# Tuning a nanobody against an archaeal ArsR-type protein

This site poses a mixed chemical problem. Polar loop residues and exposed backbone lie alongside helices bearing both charged and hydrophobic side chains, so a binder must cover greasy surface without stranding polar groups. The target is an HTH arsR-type domain-containing protein from a Candidatus Lokiarchaeota archaeon, and the binder is a 113-residue nanobody. All structures and binding effects here are computed, not measured.

Target sequence: MSETKRILIEFLKVLADQTRLDILQMLQNKRRPSSEIQKALDKSQSTISQHLKSLNSLNLITYDRINNIKYYRISNDEIFKLLIDIKSFIANISKEKFKDRRNEDILDTLF

Starting nanobody: QVQLQESGGGLVQPGGSLRLSCAASGTERPIFYMGWYRQAPGKERELVASIFKDGDAKYAESVEGRFTISRDNVKNTLYLQMNSLKPEDTAMYYCRDYIQKSWGQGTQVTVSS

This is the structural model for those sequences.
């Protein structure tokens, strides 16, 4: 398997998780400590830590230390353009089976 | 939570112009993807225009050439310049943050002679 193909597969696996998508959404508007993410998503510390590690391993998120607390943030918000493009592609597939729908209408179904 | 506040609506004659504003608060960074929707009485809410953080914009066909969406990423403010207004543009206009799925309270635009 080519190195590029391996990287693509790992990237897709990291995005294929509801909790990790919710974390990305939460971090778009501001950086947040793990404790805030845990509360908002009603998940354990260990579960959130593993998701944050997975997202960080692909440079999708990073953190700043403020008063010795990690505040996680999006590394490159172009990830949201990619997710919007994926939603648009899904909309185009559905168009052949249903009434014509605008790509922007489908954006609400993925977040 | 991101909070959105629209302003700039009002009563205007056909052919007139208005500029809507939407101030965003509760965010540390520019909102990645925003838009204006409108809803006329008895009709469904429809997209008017949308814009990415980089300024790439899209328009509904009914307003293209007449409306201009823009944004100020420093002020976290979204704008809609509406020119050549028609009675069918009468609606409540809403600002939306697509990523957070949040809405403003709306501002009324009424176009009548």
């Amino acid at each position: 398997m080519s190195e590029t193909k391996r990287i693509l597969i790992e990237f897709l696996k990291v995005l294929a998780d509801q909790t990790r998508l919710d974390i990305l959404q939460m971090l778009q508007n501001k950086r947040r400590p793990s404790s805030e993410i845990q509360k908002a998503l009603d998940k354990s510390q260990s579960t959130i830590s593993q998701h944050l590690k997975s997202l960080n391993s692909l440079n999708l998120i990073t953190y700043d230390r403020i008063n010795n607390i990690k505040y996680y943030r999006i590394s490159n918000d172009e990830i949201f353009k990619l997710l919007i493009d994926i939603k648009s592609f899904i909309a185009n597939i559905s168009k052949e089976k249903f009434k014509d729908r605008r790509n922007e209408d489908i954006l609400d179904t993925l977040f | 939570q991101v909070q959105l506040q629209e302003s700039g609506g009002g009563l205007v004659q056909p052919g007139g112009s208005l500029r809507l504003s939407c101030a965003a608060s509760g965010t540390e960074r520019p909102i990645f993807y925003m838009g204006w929707y409108r809803q006329a009485p008895g009709k469904e809410r429809e997209l008017v225009a949308s814009i990415f953080k980089d300024g790439d914009a899209k328009y509904a066909e009914s307003v293209e050439g007449r409306f201009t969406i823009s944004r100020d990423n420093v002020k976290n403010t979204l704008y809609l310049q509406m020119n050549s207004l028609k009675p069918e543009d009468t609606a409540m206009y809403y600002c939306r943050d697509y990523i957070q799925k949040s809405w403003g309270q709306g501002t009324q635009v009424t176009v009548s002679s």

Numbering runs sequentially along each chain, without an antibody scheme. Every mutation is in the nanobody, and each candidate is compared with the parent sequence, the best design so far.

## 1. R29L

With R29L, the nanobody is predicted to bind much more weakly. In CDR1, R29 forms a salt bridge with target D77 and hydrogen bonds to the backbone of target Q28 and N29. Leucine has no polar side-chain groups for these surroundings, which may explain why no reliable pose emerges.

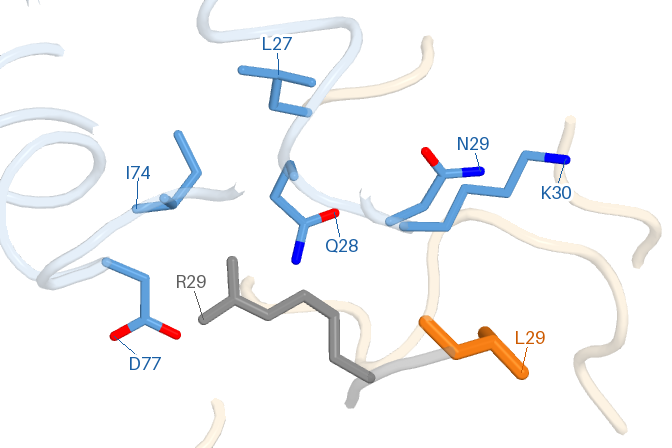
R29L overlaid on the parent pose near target Q28, N29 and D77, with the old side chain gray, the new one orange and the target blue. Throughout, dashed lines are the polar contacts of just the one model drawn; only those that persist from model to model count as bonds in the text.

## 2. Y33M and K101W

Together, Y33M and K101W give far weaker predicted binding. Y33 in CDR1 rests against target I84, while K101 in CDR3 touches target F111 and hydrogen bonds to its backbone. Tryptophan may be too bulky there, but the candidate's placement is uncertain and either mutation could be responsible.

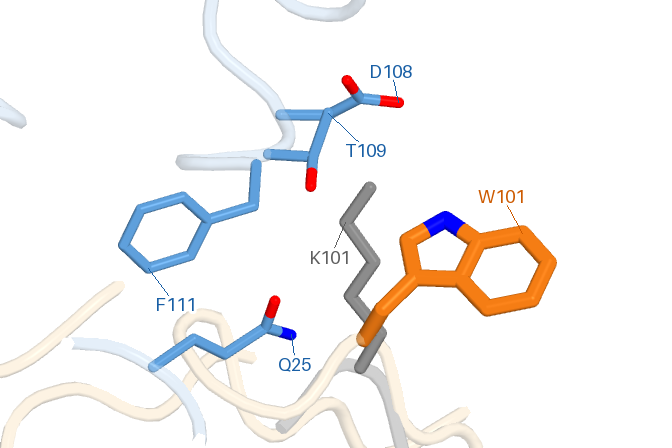
K101W near target T109 and F111.

## 3. E28Q and F32Q

The candidate carrying E28Q and F32Q is predicted to bind much more weakly. In CDR1, E28 pairs with target R31, and F32 lies against target Q28, D77, F80, K81 and I84. The glutamines remove both a charge and a broad aromatic face, plausibly leaving too little to settle the pose.

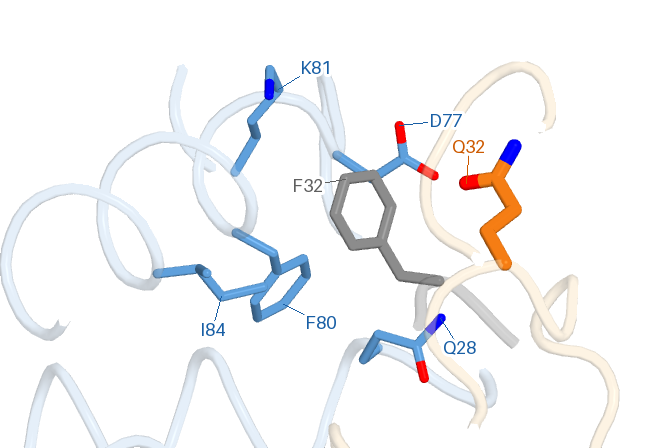
F32Q overlaid on the parent pose, with target Q28, F80 and I84.

## 4. F32Y and Q100H

F32Y with Q100H is predicted to bind more tightly. Y32 keeps most of phenylalanine's contacts, leaves target I84 and gains a backbone hydrogen bond to target Q28. In CDR3, H100 retains the bond to the target Q25 backbone, fits against target Q25 and N29, and hydrogen bonds to the latter. Rings with polar groups appear to suit this surface, though their contributions cannot be separated. This becomes the parent sequence.

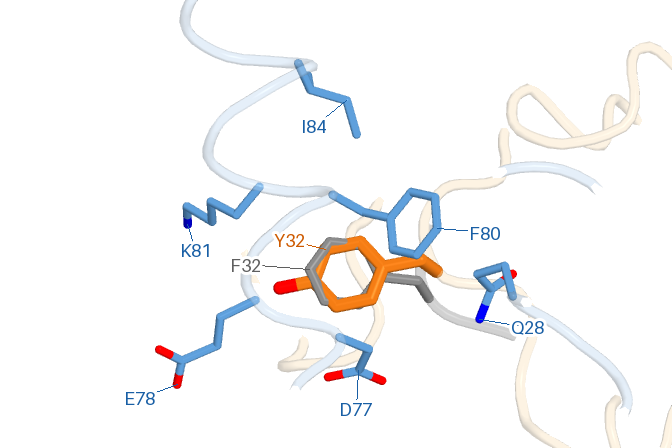
F32Y among target Q28, D77, F80 and K81.

## 5. R29I and D56F

Combining R29I and D56F weakens predicted binding sharply. In the new parent sequence, R29 lies against target N29, near the like charge of target R73, while D56 in CDR2 pairs with target K81. Any relief of repulsion is apparently outweighed by the lost salt bridge or by placing hydrophobic groups in polar surroundings. No dependable pose results.

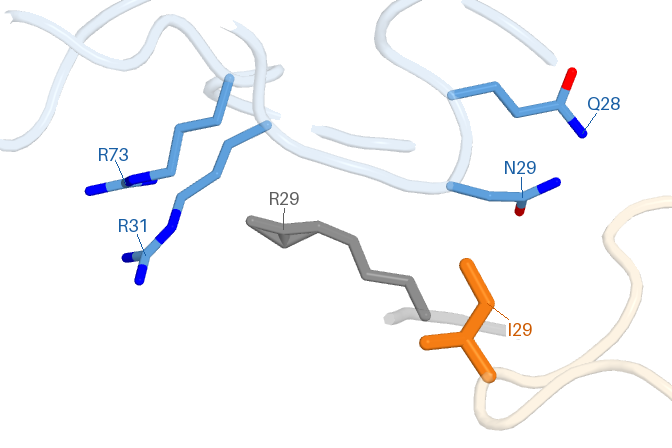
R29I near target N29 and R73.

## 6. E28Q and Y32L

With E28Q and Y32L, the candidate is predicted to bind far more weakly. E28Q gives up the charge facing target R31, and leucine offers less surface than tyrosine to target Q28, D77, F80 and K81. Either loss could explain the unresolved pose.

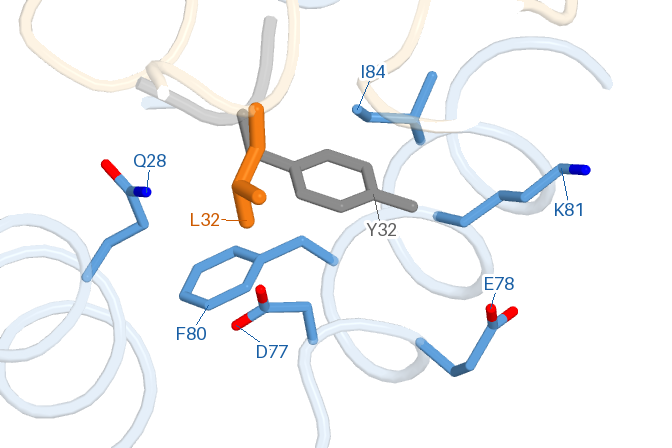
Y32L beside target Q28, F80 and K81.

## 7. G26S and T27I

G26S and T27I lead to much weaker predicted binding. Both CDR1 positions hydrogen bond with target N29, G26 through its own backbone. Serine restricts backbone flexibility and isoleucine lacks threonine's hydroxyl, so either might disturb this contact, but there is no trustworthy pose to tell.

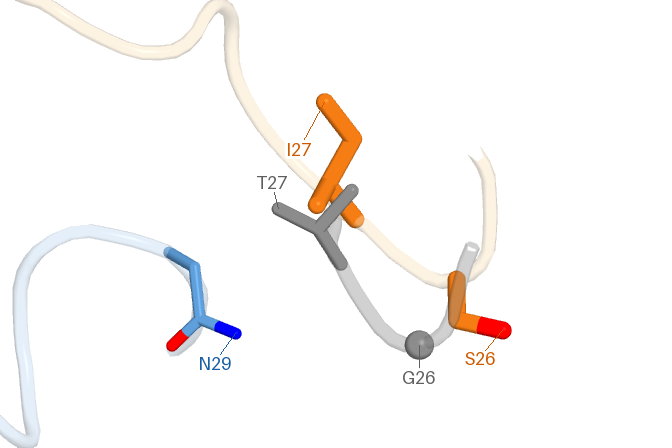
T27I and G26S beside target N29.

## 8. Y33M

Y33M alone is predicted to bind about as tightly as the parent sequence, which stays. Methionine keeps the hydrophobic contact with target I84, although nanobody F52 and D54 lose target K81, and framework L47 loses target E104. This tolerance points toward K101W as the problem in candidate 2, albeit on a different parent sequence.

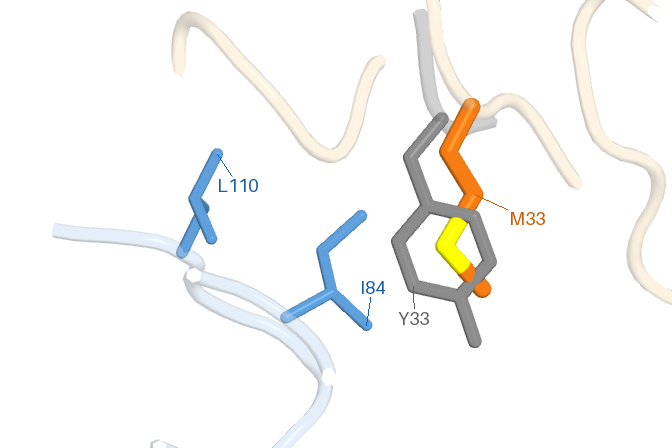
Y33M with target I84 and L110.

## 9. G26S and Y98H

Predicted binding is essentially unchanged with G26S and Y98H, and neither is kept. S26 only grazes target N29. In CDR3, H98 has little of tyrosine's contact with target D108, and nanobody I99 no longer leans on target Q25. These contacts seem dispensable, making T27I the likelier cause in candidate 7.

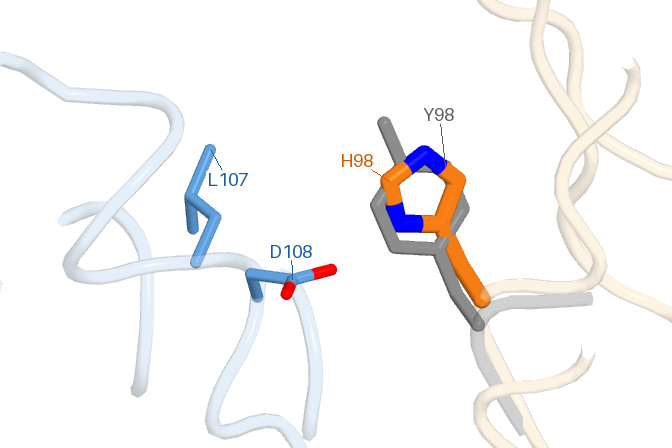
Y98H near target L107 and D108.

## 10. P30D and Y32H

The P30D and Y32H candidate is predicted to bind much more weakly and has no well-defined pose. Nanobody P30 and Y32 both make backbone hydrogen bonds to target Q28. Losing proline may loosen CDR1, while histidine's smaller, more polar ring may cover target F80 poorly.

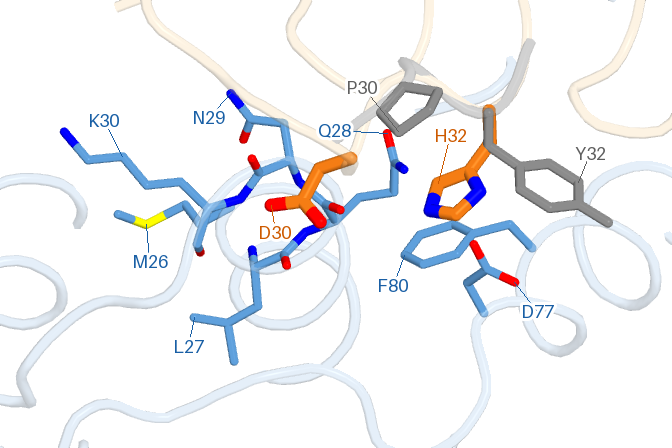
Y32H and P30D overlaid on the parent pose near target Q28, D77 and F80.

## 11. E28D and Y32I

E28D plus Y32I is also predicted to bind far more weakly. Aspartate keeps the charge but may fall short of target R31, and branched isoleucine cannot reproduce tyrosine's flat face. With the pose uncertain, neither explanation can be singled out.

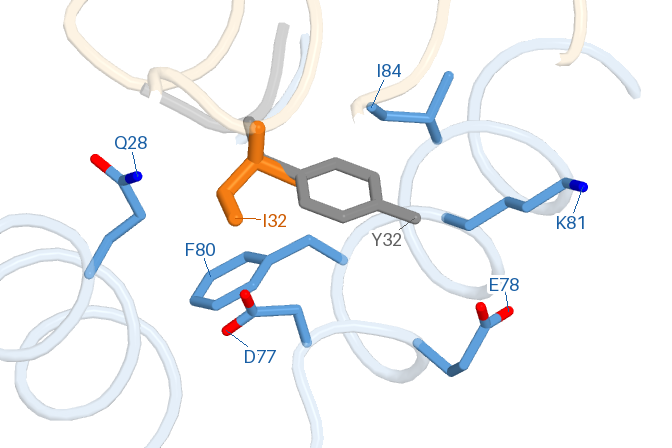
Y32I near target Q28, F80 and K81.

## 12. R29N and Y33R

R29N and Y33R leave predicted binding about level, so the parent sequence stands. The new asparagine hydrogen bonds to the backbone of target Q28 and N29 and removes the like charge near target R73. R33 still touches target I84, but nanobody D54 loses its salt bridge to target K81 and I99 its packing against target Q25. Given the leucine and isoleucine candidates, nanobody position 29 seems to need polarity more than charge.

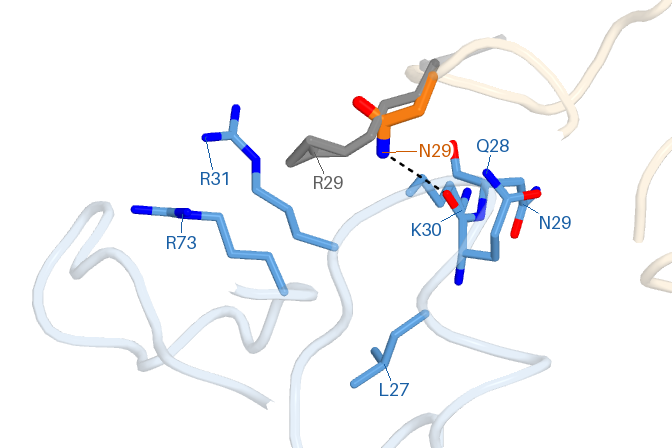
R29N near target Q28, N29 and R73.

## 13. Y32E and Y33M

With Y32E and Y33M, predicted binding is far weaker. Y33M alone is neutral on this parent sequence, which implicates Y32E. No reliable pose is found, but glutamate would replace a ring with a negative charge beside target D77 and hydrophobic F80.

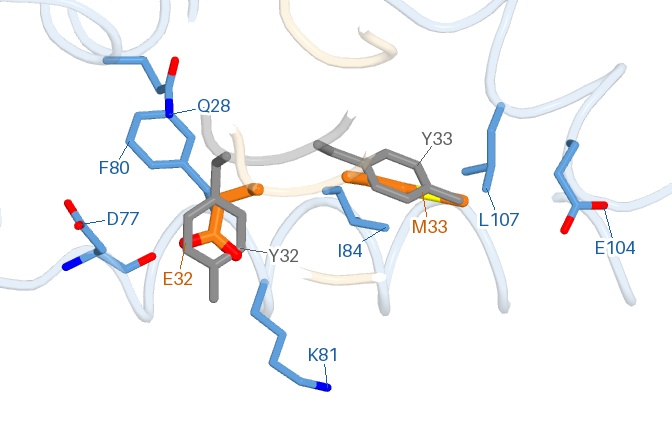
Y32E and Y33M near target D77, F80 and I84.

## 14. E28W and K58N

A candidate with E28W and K58N is predicted to bind much more weakly, and its placement is unclear. K58 in CDR2 has no lasting target contact, so suspicion falls on E28W, which trades the salt bridge to target R31 for a bulky neutral ring.

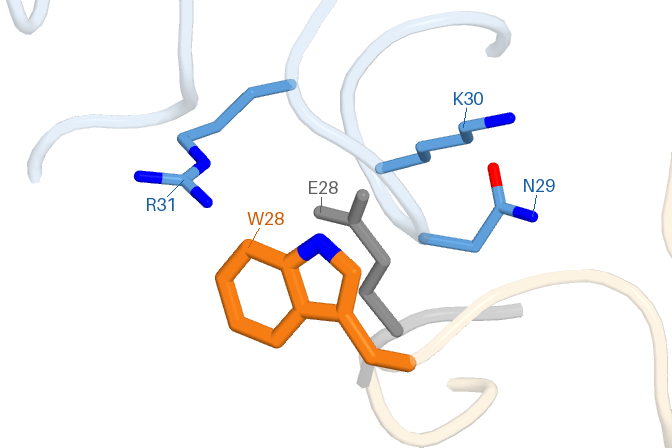
E28W overlaid on the parent pose beside target N29, K30 and R31.

## 15. Y98L

Y98L is predicted to bind more tightly and becomes the parent sequence. Where tyrosine lies against target D108, leucine contacts target T109 and forms a backbone-to-backbone hydrogen bond with target L110. Nanobody I99 gains contact with target L110, and framework Y37 with target D108. Leucine may let the target's tail settle closer, outweighing the loss of nanobody G26, L47 and R96 contacts with target N29, E104 and D108, respectively.

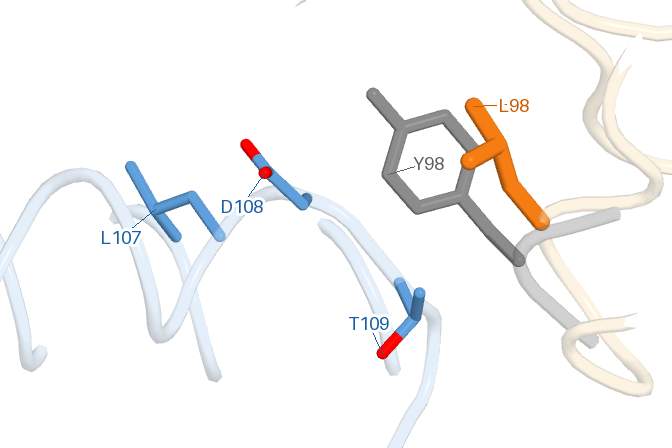
Y98L near target D108 and T109.

## 16. T27N and F52L

Tighter binding is predicted for T27N with F52L, and both are kept. N27 rests against target N29 without threonine's hydrogen bond. In CDR2, L52 keeps target K81 but leaves target I84, which nanobody Y32 now reaches. Nanobody Y33 gains a hydrogen bond to the target D108 backbone and I99 meets target F111, while D56 loses its salt bridge to target K81. The smaller leucine may allow this repacking, but neither mutation is tested alone.

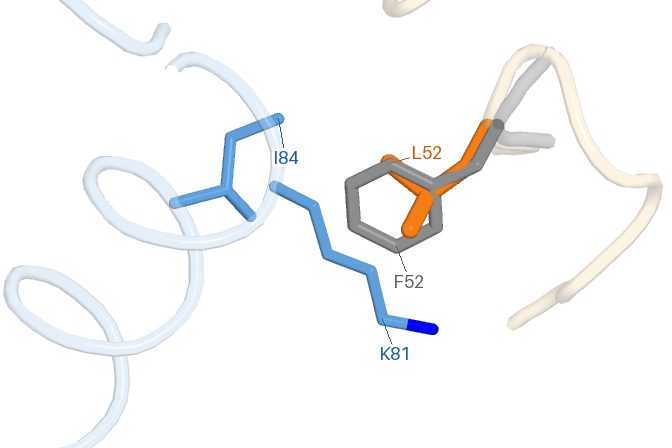
F52L with target K81 and I84.

## What this target wants

The best design carries T27N, F32Y, F52L, Y98L and Q100H. It is predicted to bind far more tightly than the starting nanobody, with a confidently modelled interface.

Final sequence: QVQLQESGGGLVQPGGSLRLSCAASGNERPIYYMGWYRQAPGKERELVASILKDGDAKYAESVEGRFTISRDNVKNTLYLQMNSLKPEDTAMYYCRDLIHKSWGQGTQVTVSS

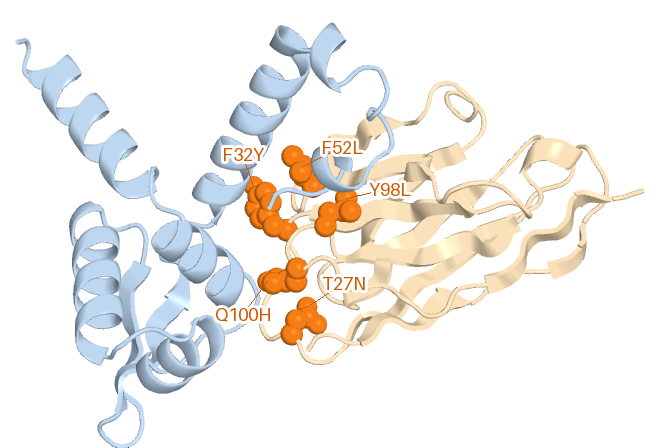
The final complex, with the target pale blue, the nanobody pale orange and changed side chains as orange spheres.

In CDR1, the predictions favor glutamate at 28 facing target R31, polar residues at 27 and 29 beside target N29, proline at 30, and a large aromatic at 32 spanning target Q28, F80 and I84. Position 33 is more forgiving. In CDR2, L52 meets target K81, and K53 pairs with target D77.

In CDR3, they favor leucine at 98 beside target T109 and L110, hydrophobic I99 against target L110 and F111, and a hydrogen-bonding residue such as histidine at 100 beside target Q25 and N29. K101 bonds to the target F111 backbone.

The changes to avoid appear to be hydrophobic residues at nanobody positions 27 and 29, replacing E28, smaller or acidic residues at 32, and tryptophan at 101. Most of these inferences rest on paired mutations, so they are clues rather than isolated effects.